Substitutions in a minibinder against a HicB family antitoxin

The starting design was a minibinder of 67 residues, with three strands and two helices, set edge to edge against a strand of its target, a type II toxin-antitoxin system HicB family antitoxin from Endozoicomonas. All structures and outcomes here were computed, not measured in a laboratory.

Target sequence: MGNIYQDVQKALEEALEFSKGTDTRAIVHNKQRNPKVPTEDYGKQAEATGATIMLFKVGIETPRDSETAYGIIIPALCNDLYTTVSAADTFDEIVPMAREVAQLMMEEMTASGDFDLTTIIRANQQDYRNNPEYADFDQWIEVEIEF

Starting binder sequence: MKSAEAYRRDGLIYLILRDDEGRVLAMVFSRGRISSLERAIRVRLPLNMSPEEAVELAREAIAELER

This is the structural model for those sequences.
Amino acid sequence: MGNIYQDVQKALEEALEFSKGTDTRAIVHNKQRNPKVPTEDYGKQAEATGATIMLFKVGIETPRDSETAYGIIIPALCNDLYTTVSAADTFDEIVPMAREVAQLMMEEMTASGDFDLTTIIRANQQDYRNNPEYADFDQWIEVEIEF
Amino acid sequence: MKSAEAYRRDGLIYLILRDDEGRVLAMVFSRGRISSLERAIRVRLPLNMSPEEAVELAREAIAELER
Repeated sequence: MGNIYQDVQKALEEALEFSKGTDTRAIVHNKQRNPKVPTEDYGKQAEATGATIMLFKVGIETPRDSETAYGIIIPALCNDLYTTVSAADTFDEIVPMAREVAQLMMEEMTASGDFDLTTIIRANQQDYRNNPEYADFDQWIEVEIEF
Repeated sequence: MKSAEAYRRDGLIYLILRDDEGRVLAMVFSRGRISSLERAIRVRLPLNMSPEEAVELAREAIAELER
């Protein structure tokens, strides 16, 4: 199993070649908020409450060779609708990358009306180290994330 | 509507993919030497789009960053 980023780039080029002629492409070019969750209320609410700080359990997949990055997953921010993953080239980058992708996803959940803090708290109490769905993540850490 | 959104900050590329059923995938890449998400993507890629659609949307969003 080689470099997944290079494998993804190769697959992207092959898929693009295969899909030439399609006319059903849709592109949304920015983060648009769901109209059901007013932006003003969210911003003012977050500002009024100050910072919320929580420890998130973060799964790490150690690379198997020098061309593969560390894999990162945040299970509390994954469910039937959302998938929160990332990658880091070095071990020291894992914590910053996990914070960035977690904040990105929580912003998306909030904008879509799907942010559920109670569910996130419960997910962060689970033990993922022995969960077969996450067997590929050989290391687990807790990351303090402000949101 | 299927979409991709990308932006760059502090040497990182942030990517959000959305399908037409409301599913969302968020990813953050380093532009360093090597980046790999194959296993995580395969385990947690529940988007209603073909690989071709995902590739094209992501590539176009990233290309907009270069302009």

Val24, Ala26 and Val28, on the binder's third strand, made backbone hydrogen bonds along the target from Leu81 to Ala87. The binder's sheet also covered a target helix, with Tyr14, Ile16 and Ala26 against target Leu104, while Arg9 and Arg18 formed salt bridges to target Glu100 and Glu108. From the binder's first helix, Arg39 reached target Glu61. Each trial altered the parent, meaning the best binder up to that point.

1. The first trial put phenylalanine in place of Met27 and arginine in place of Leu37. Predicted binding was greatly reduced. Met27, on the third strand, had rested on target Val85, while Leu37, in the first helix, had no lasting target contact. The variant could not be placed reliably. A rigid ring may have crowded the paired strands, or the new charge may have disturbed the binder's own packing.

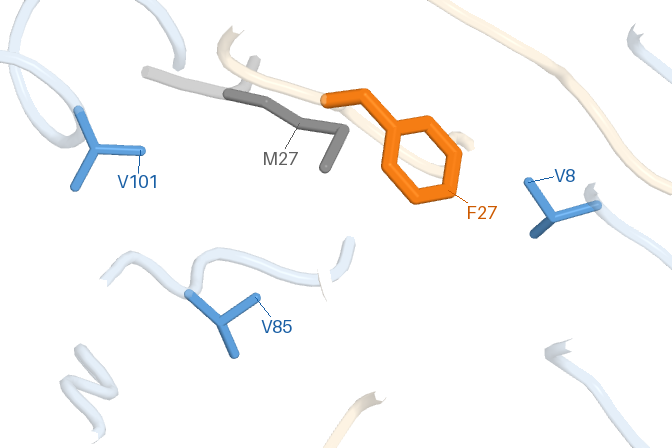
Phenylalanine (orange) in place of binder Met27 (gray), with target Val8, Val85 and Val101 in blue. Throughout, dashed lines are the polar contacts of just the one model drawn; only those that persist from model to model count as bonds in the text.

2. Leucine in place of Val24, with tyrosine in place of Val28, was strongly disfavored by the calculation. Both valines had belonged to the strand pairing, with Val24 lying against target Tyr82 and Val28 against target Glu100 and Val101. No dependable binding arrangement emerged. Valine is compact and well suited to strands, so the larger replacements plausibly did not fit.

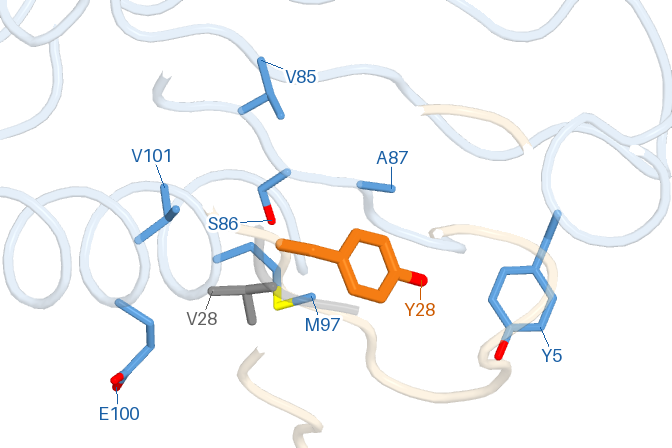
Tyrosine in place of binder Val28, overlaid near target Ser86, Met97, Glu100 and Val101.

3. With serine in place of Ala4 and arginine in place of Phe29, the predicted effect was strongly negative. These residues, on the first and third strands, had only grazed target His29 and Met97, respectively. Such light contacts did not explain why the binder's position became uncertain.

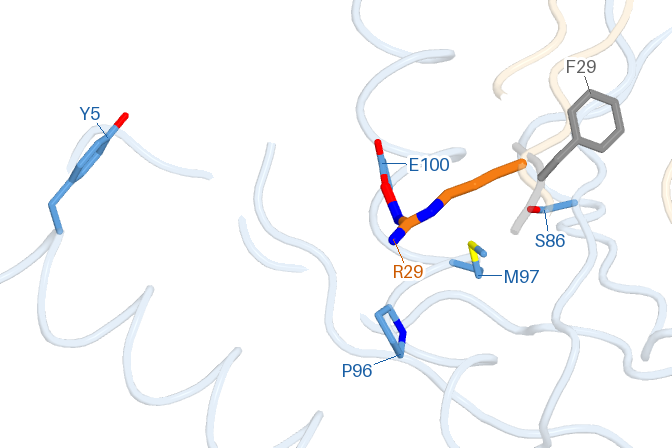
Arginine in place of binder Phe29, with target Ser86, Pro96, Met97 and Glu100.

4. Next came methionine in place of Leu25 and lysine in place of Ser30. Predicted binding was greatly improved, and this design became the parent. On the third strand, Met25 kept leucine's contact with target Thr83 and also reached target Val85. In the following loop, Lys30 exchanged serine's hydrogen bond to target Asp89 for a salt bridge to target Glu93. The binder shifted, bringing Val43 onto target Gly71. Both wider packing and charge pairing may have contributed.

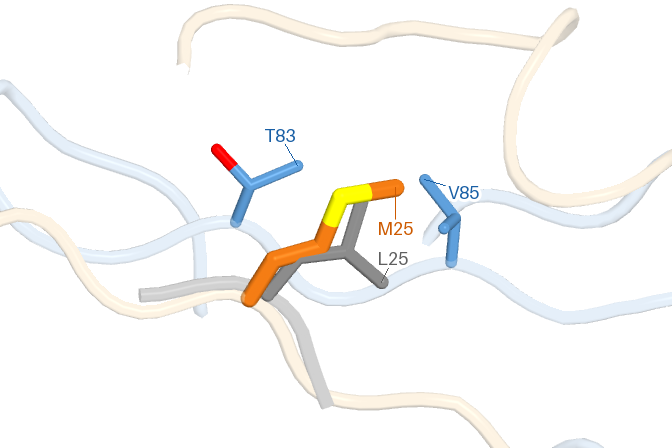
Methionine in place of binder Leu25, overlaid beside target Thr83 and Val85.

5. Glycine in place of Leu12 and leucine in place of Arg33 sharply reduced predicted binding. Leu12, on the second strand, had covered target Met97 and Glu100, and the loop residue Arg33 had paired with target Asp89. Neither replacement held a contact, and as the binder moved, Lys30 lost its bridge to target Glu93. Removing a packing side chain and a complementary charge together probably loosened this end of the interface.

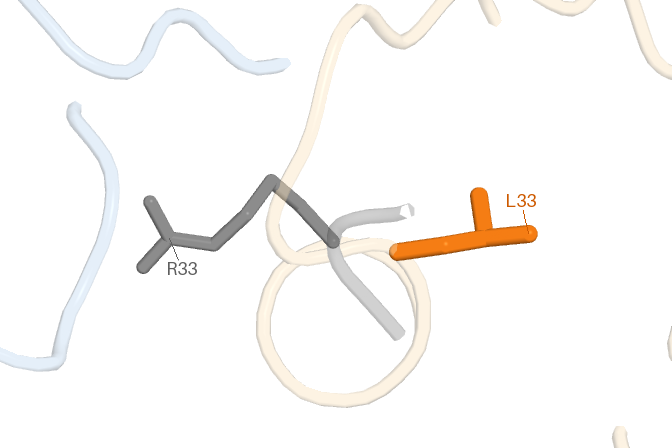
Leucine in place of binder Arg33, overlaid, with no target residue in drawing range.

6. This trial combined histidine in place of Val28 with leucine in place of Ala40, and the calculation strongly disfavored it. Val28 had nestled against target Glu100 and Val101, and Ala40, in the first helix, against target Ser86. The modelled complex was too uncertain to reveal new contacts. One possibility was that a polar ring suited valine's small space poorly.

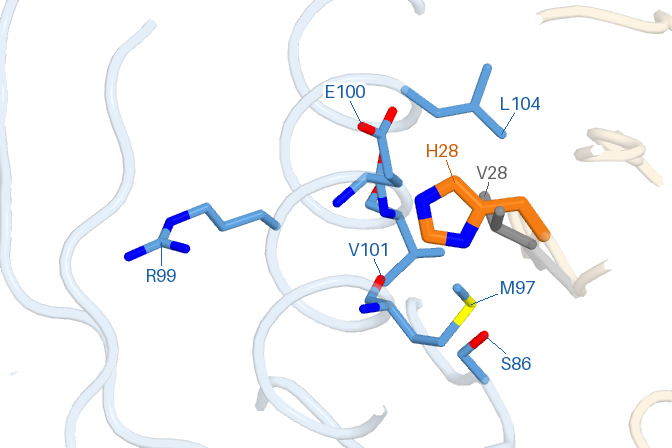
Histidine in place of binder Val28, overlaid near target Ser86, Glu100, Val101 and Leu104.

7. Asparagine in place of Arg39 and glutamate in place of Arg44 had a large negative predicted effect. Arg39 had formed a salt bridge with target Glu61 and hydrogen bonds to the target backbone at Glu61 and Ala69. Arg44, in the loop after the first helix, had lain across target Ile73, Thr83 and Tyr134. The variant found no convincing placement. Shorter side chains and the loss of positive charge probably suited this acidic target poorly.

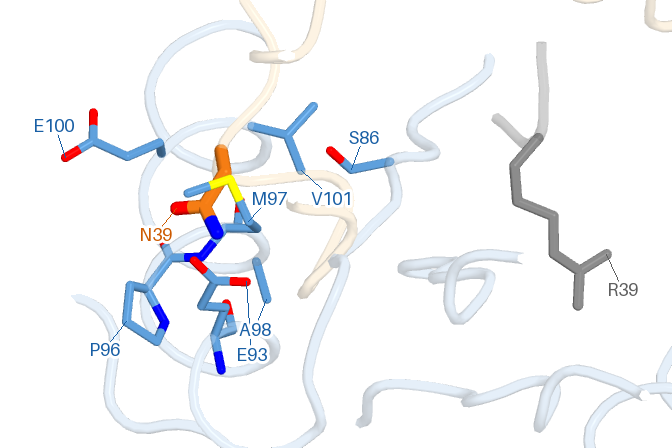
Asparagine in place of binder Arg39, overlaid, with target Ser86, Glu93, Met97 and Glu100.

8. Glutamate in place of Ser36, together with asparagine in place of Leu45, was strongly favored by the calculation, and both were carried forward. Ser36, in the first helix, had hydrogen bonded to target Asp89, whereas the longer Glu36 reached the backbone of target Ala69. Loop position 45 had no stable target contact before or after. The binder resettled, with Lys30 bridging to target Asp89 and Arg33 bonding to the backbone of target Glu67, so the gain may have been partly indirect.

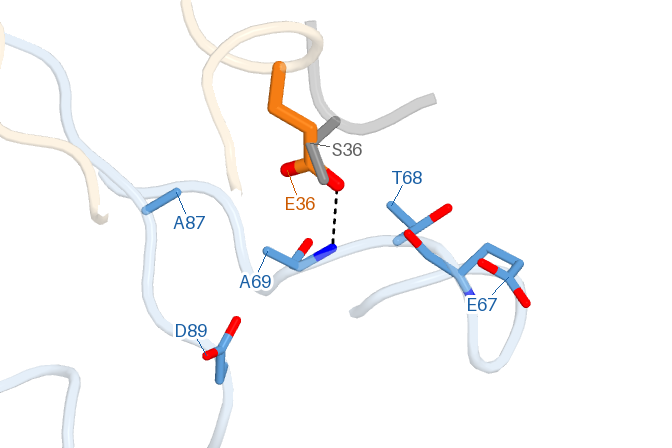
Glutamate in place of binder Ser36, with target Glu67, Ala69 and Asp89.

9. Leucine in place of Met25 and serine in place of Lys30 restored two starting residues. Predicted binding was reduced. Lys30 had paired with target Asp89 and Glu93, while serine offered just a hydrogen bond to the aspartate. In the shifted complex, Leu25 touched target Val85 as well as Thr83, where methionine had touched only the latter. The lost charge therefore seemed the likelier cause, though it was not tested alone.

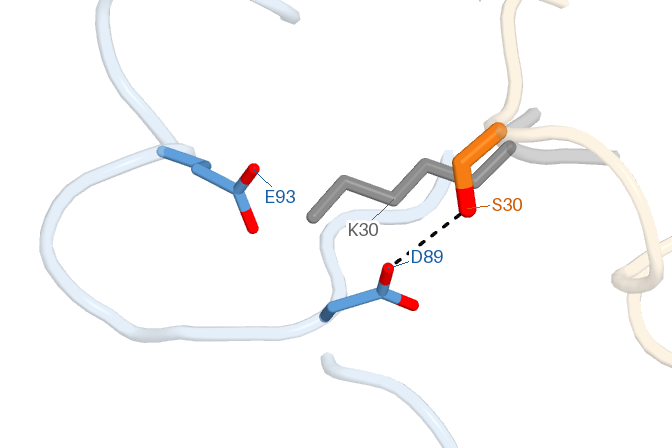
Serine in place of binder Lys30, with target Asp89 and Glu93.

10. With phenylalanine in place of Arg33 and valine in place of Leu65, predicted binding was greatly reduced. Phe33 lay against target Ala69 and Asp89, but could not reproduce arginine's salt bridge to that aspartate or its hydrogen bond to the backbone of target Glu67. Leu65, in the second helix, had brushed target Ile27, and valine made no lasting contact. Nonpolar packing was probably a poor exchange for charge pairing in the loop.

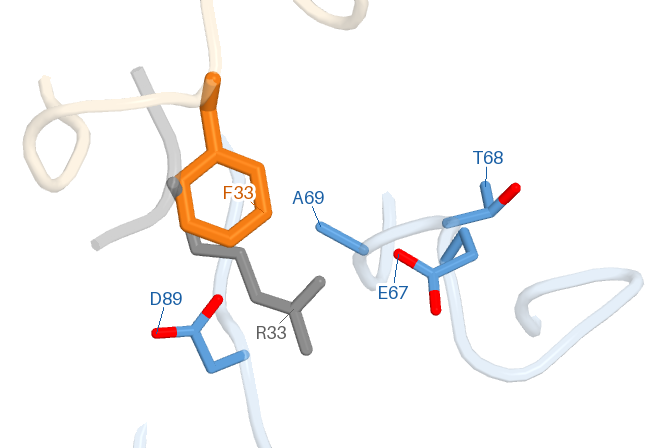
Phenylalanine in place of binder Arg33, with target Glu67, Ala69 and Asp89.

11. Methionine in place of Lys2 and threonine in place of Pro46 had a positive predicted effect, giving a new parent. Lys2 had not engaged the target, but Met2 paired its backbone with that of target Asn30. Pro46, in a loop, had leaned on target Thr83, and Thr46 hydrogen bonded to it. The binder shifted too: Lys30 gave up its salt bridges, while Arg31 gained one to target Asp89. Either new hydrogen bond, or the repositioning, could have helped.

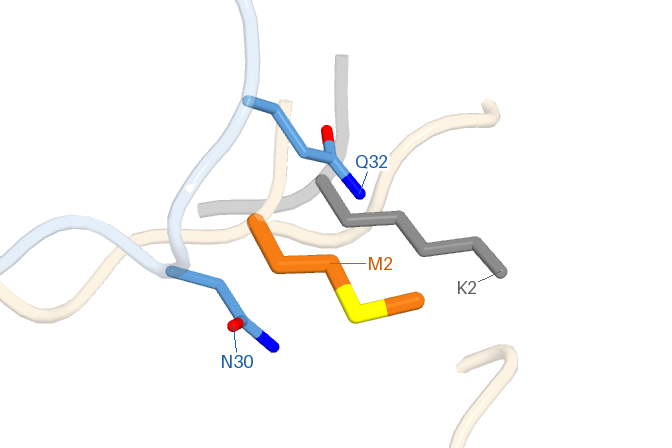
Methionine in place of binder Lys2, with target Asn30 and Gln32.

12. Valine in place of Phe29 and leucine in place of Ala40 left predicted binding essentially unchanged, and the parent was retained. The smaller Val29 kept little of phenylalanine's contact with target Ala87, while Leu40 reached target Val85 in addition to Ser86. Salt bridges to target Asp89 and Glu93 passed from binder Arg31 to Lys30. The gains and losses may have roughly cancelled.

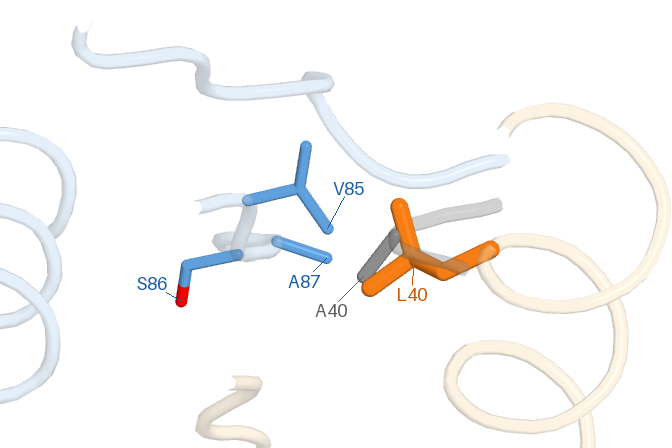
Leucine in place of binder Ala40, with target Val85, Ser86 and Ala87.

13. Isoleucine in place of Leu37, again with leucine in place of Ala40, was disfavored by the calculation. Position 37 stayed out of the interface. Leu40 once more reached target Val85, while Met25 lost that contact and Ala26 lost target Met105. Since Leu40 had been tolerated in the previous trial, isoleucine, which favors helices less than leucine does, may have unsettled the binder's own packing.

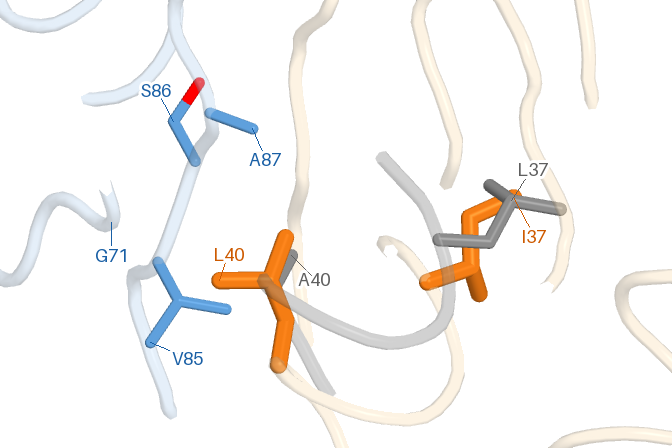
Leucine in place of binder Ala40 and isoleucine in place of Leu37, with target Gly71, Val85, Ser86 and Ala87.

14. When lysine in place of Met2 accompanied leucine in place of Ala40, predicted binding was about unchanged, and neither was kept. The backbone bond to target Asn30 disappeared, and Leu40 again took over target Val85 from Met25. This hinted that the Met2 contact was dispensable, although compensation by the leucine could not be excluded.

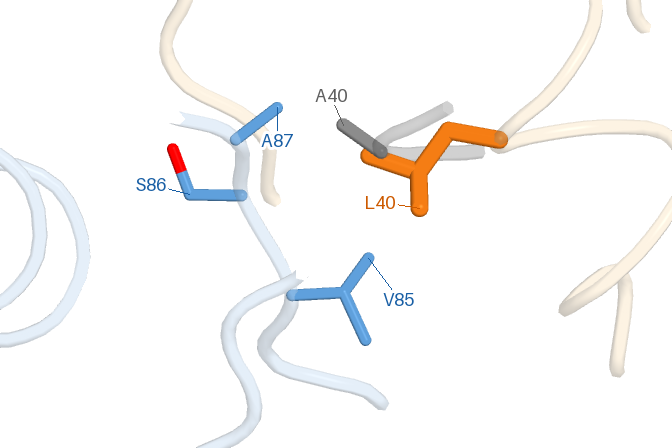
Leucine in place of binder Ala40, beside target Val85, Ser86 and Ala87.

15. For histidine in place of Arg8 and tyrosine in place of Ala61, the predicted effect was strongly negative. In the parent, Arg8 on the first strand had paired its backbone with target Thr24, and Ala61 in the second helix had sat against target Val28. Both contacts vanished as the binder moved. A bulky ring where alanine had fitted may have pushed this target strand away.

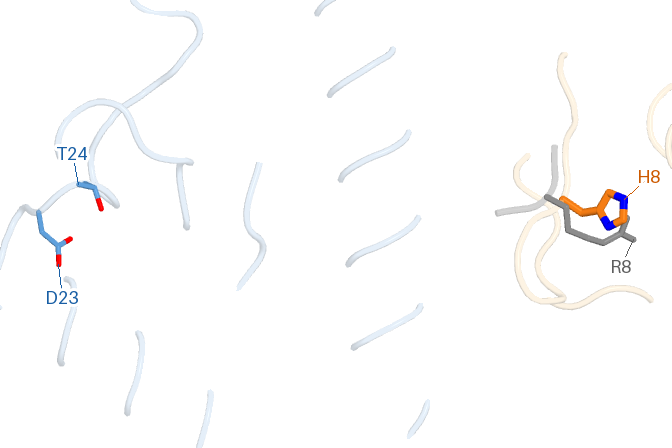
Histidine in place of binder Arg8, with target Asp23 and Thr24.

16. Asparagine in place of Arg8 and tyrosine in place of Arg9 were roughly neutral in the calculation, so the parent stood. The backbone bond from position 8 to target Thr24 was lost again, and Tyr9 traded arginine's salt bridge with target Glu100 for packing against target Pro35. Arg8 thus appeared replaceable, which pointed toward Tyr61 in the previous trial without proving it responsible.

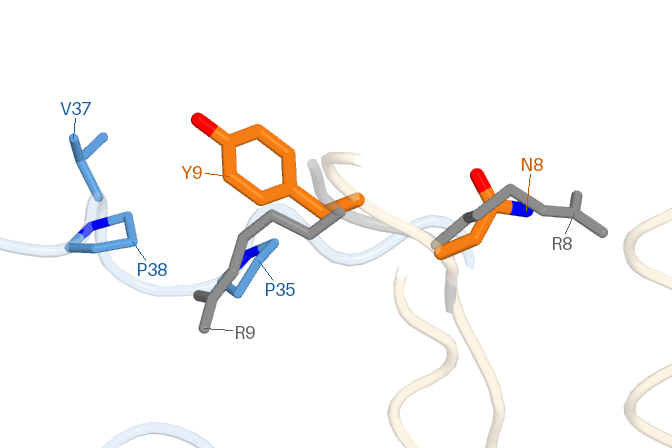
Tyrosine in place of binder Arg9 and asparagine in place of Arg8, overlaid near target Pro35, Val37 and Pro38.

The best design overall came from trial 11. It carried Met2, Met25, Lys30, Glu36, Asn45 and Thr46, and its predicted binding was greatly improved over the start, with a confidently modelled interface.

Final binder sequence: MMSAEAYRRDGLIYLILRDDEGRVMAMVFKRGRISELERAIRVRNTLNMSPEEAVELAREAIAELER

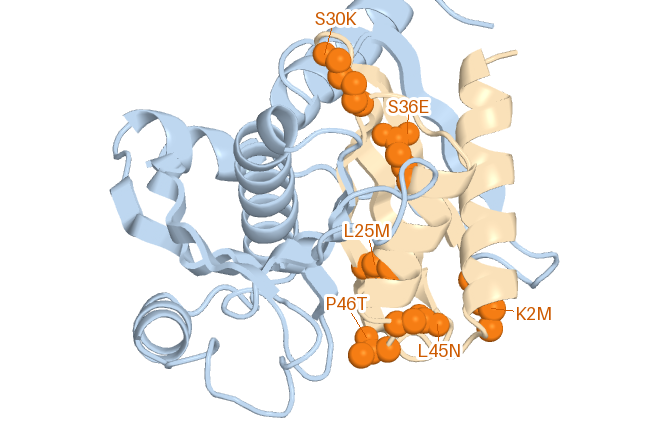
The final complex, with the target pale blue, the binder pale orange and side chains that differ from the start as orange spheres.

The predictions favored a binder that paired with the target along both edges of its sheet: the third strand with target Leu81 to Ser86, and the region from Met2 to Arg8 with target Thr24 to Asn30. They favored compact nonpolar side chains at binder positions 24, 26 and 28, with Leu12, Tyr14 and Ile16 covering the target helix and Met25, Met27 and Val43 gathered around target Val85. Around this center they preferred positive charge, with Arg39 at target Glu61, and Arg33 plus Lys30 or Arg31 facing the patch formed by target Asp89 and Glu93. The long Arg44 and the hydrogen-bonding Thr46 both met target Thr83.

The changes to avoid, by these predictions, were rings at binder positions 27, 28 and 61, loss of the side chain at 12, and removal of positive charge at 30, 33, 39 or 44. Extra bulk at position 40 brought no predicted gain. Because the substitutions always came in pairs, each of these preferences for a single position remained an inference.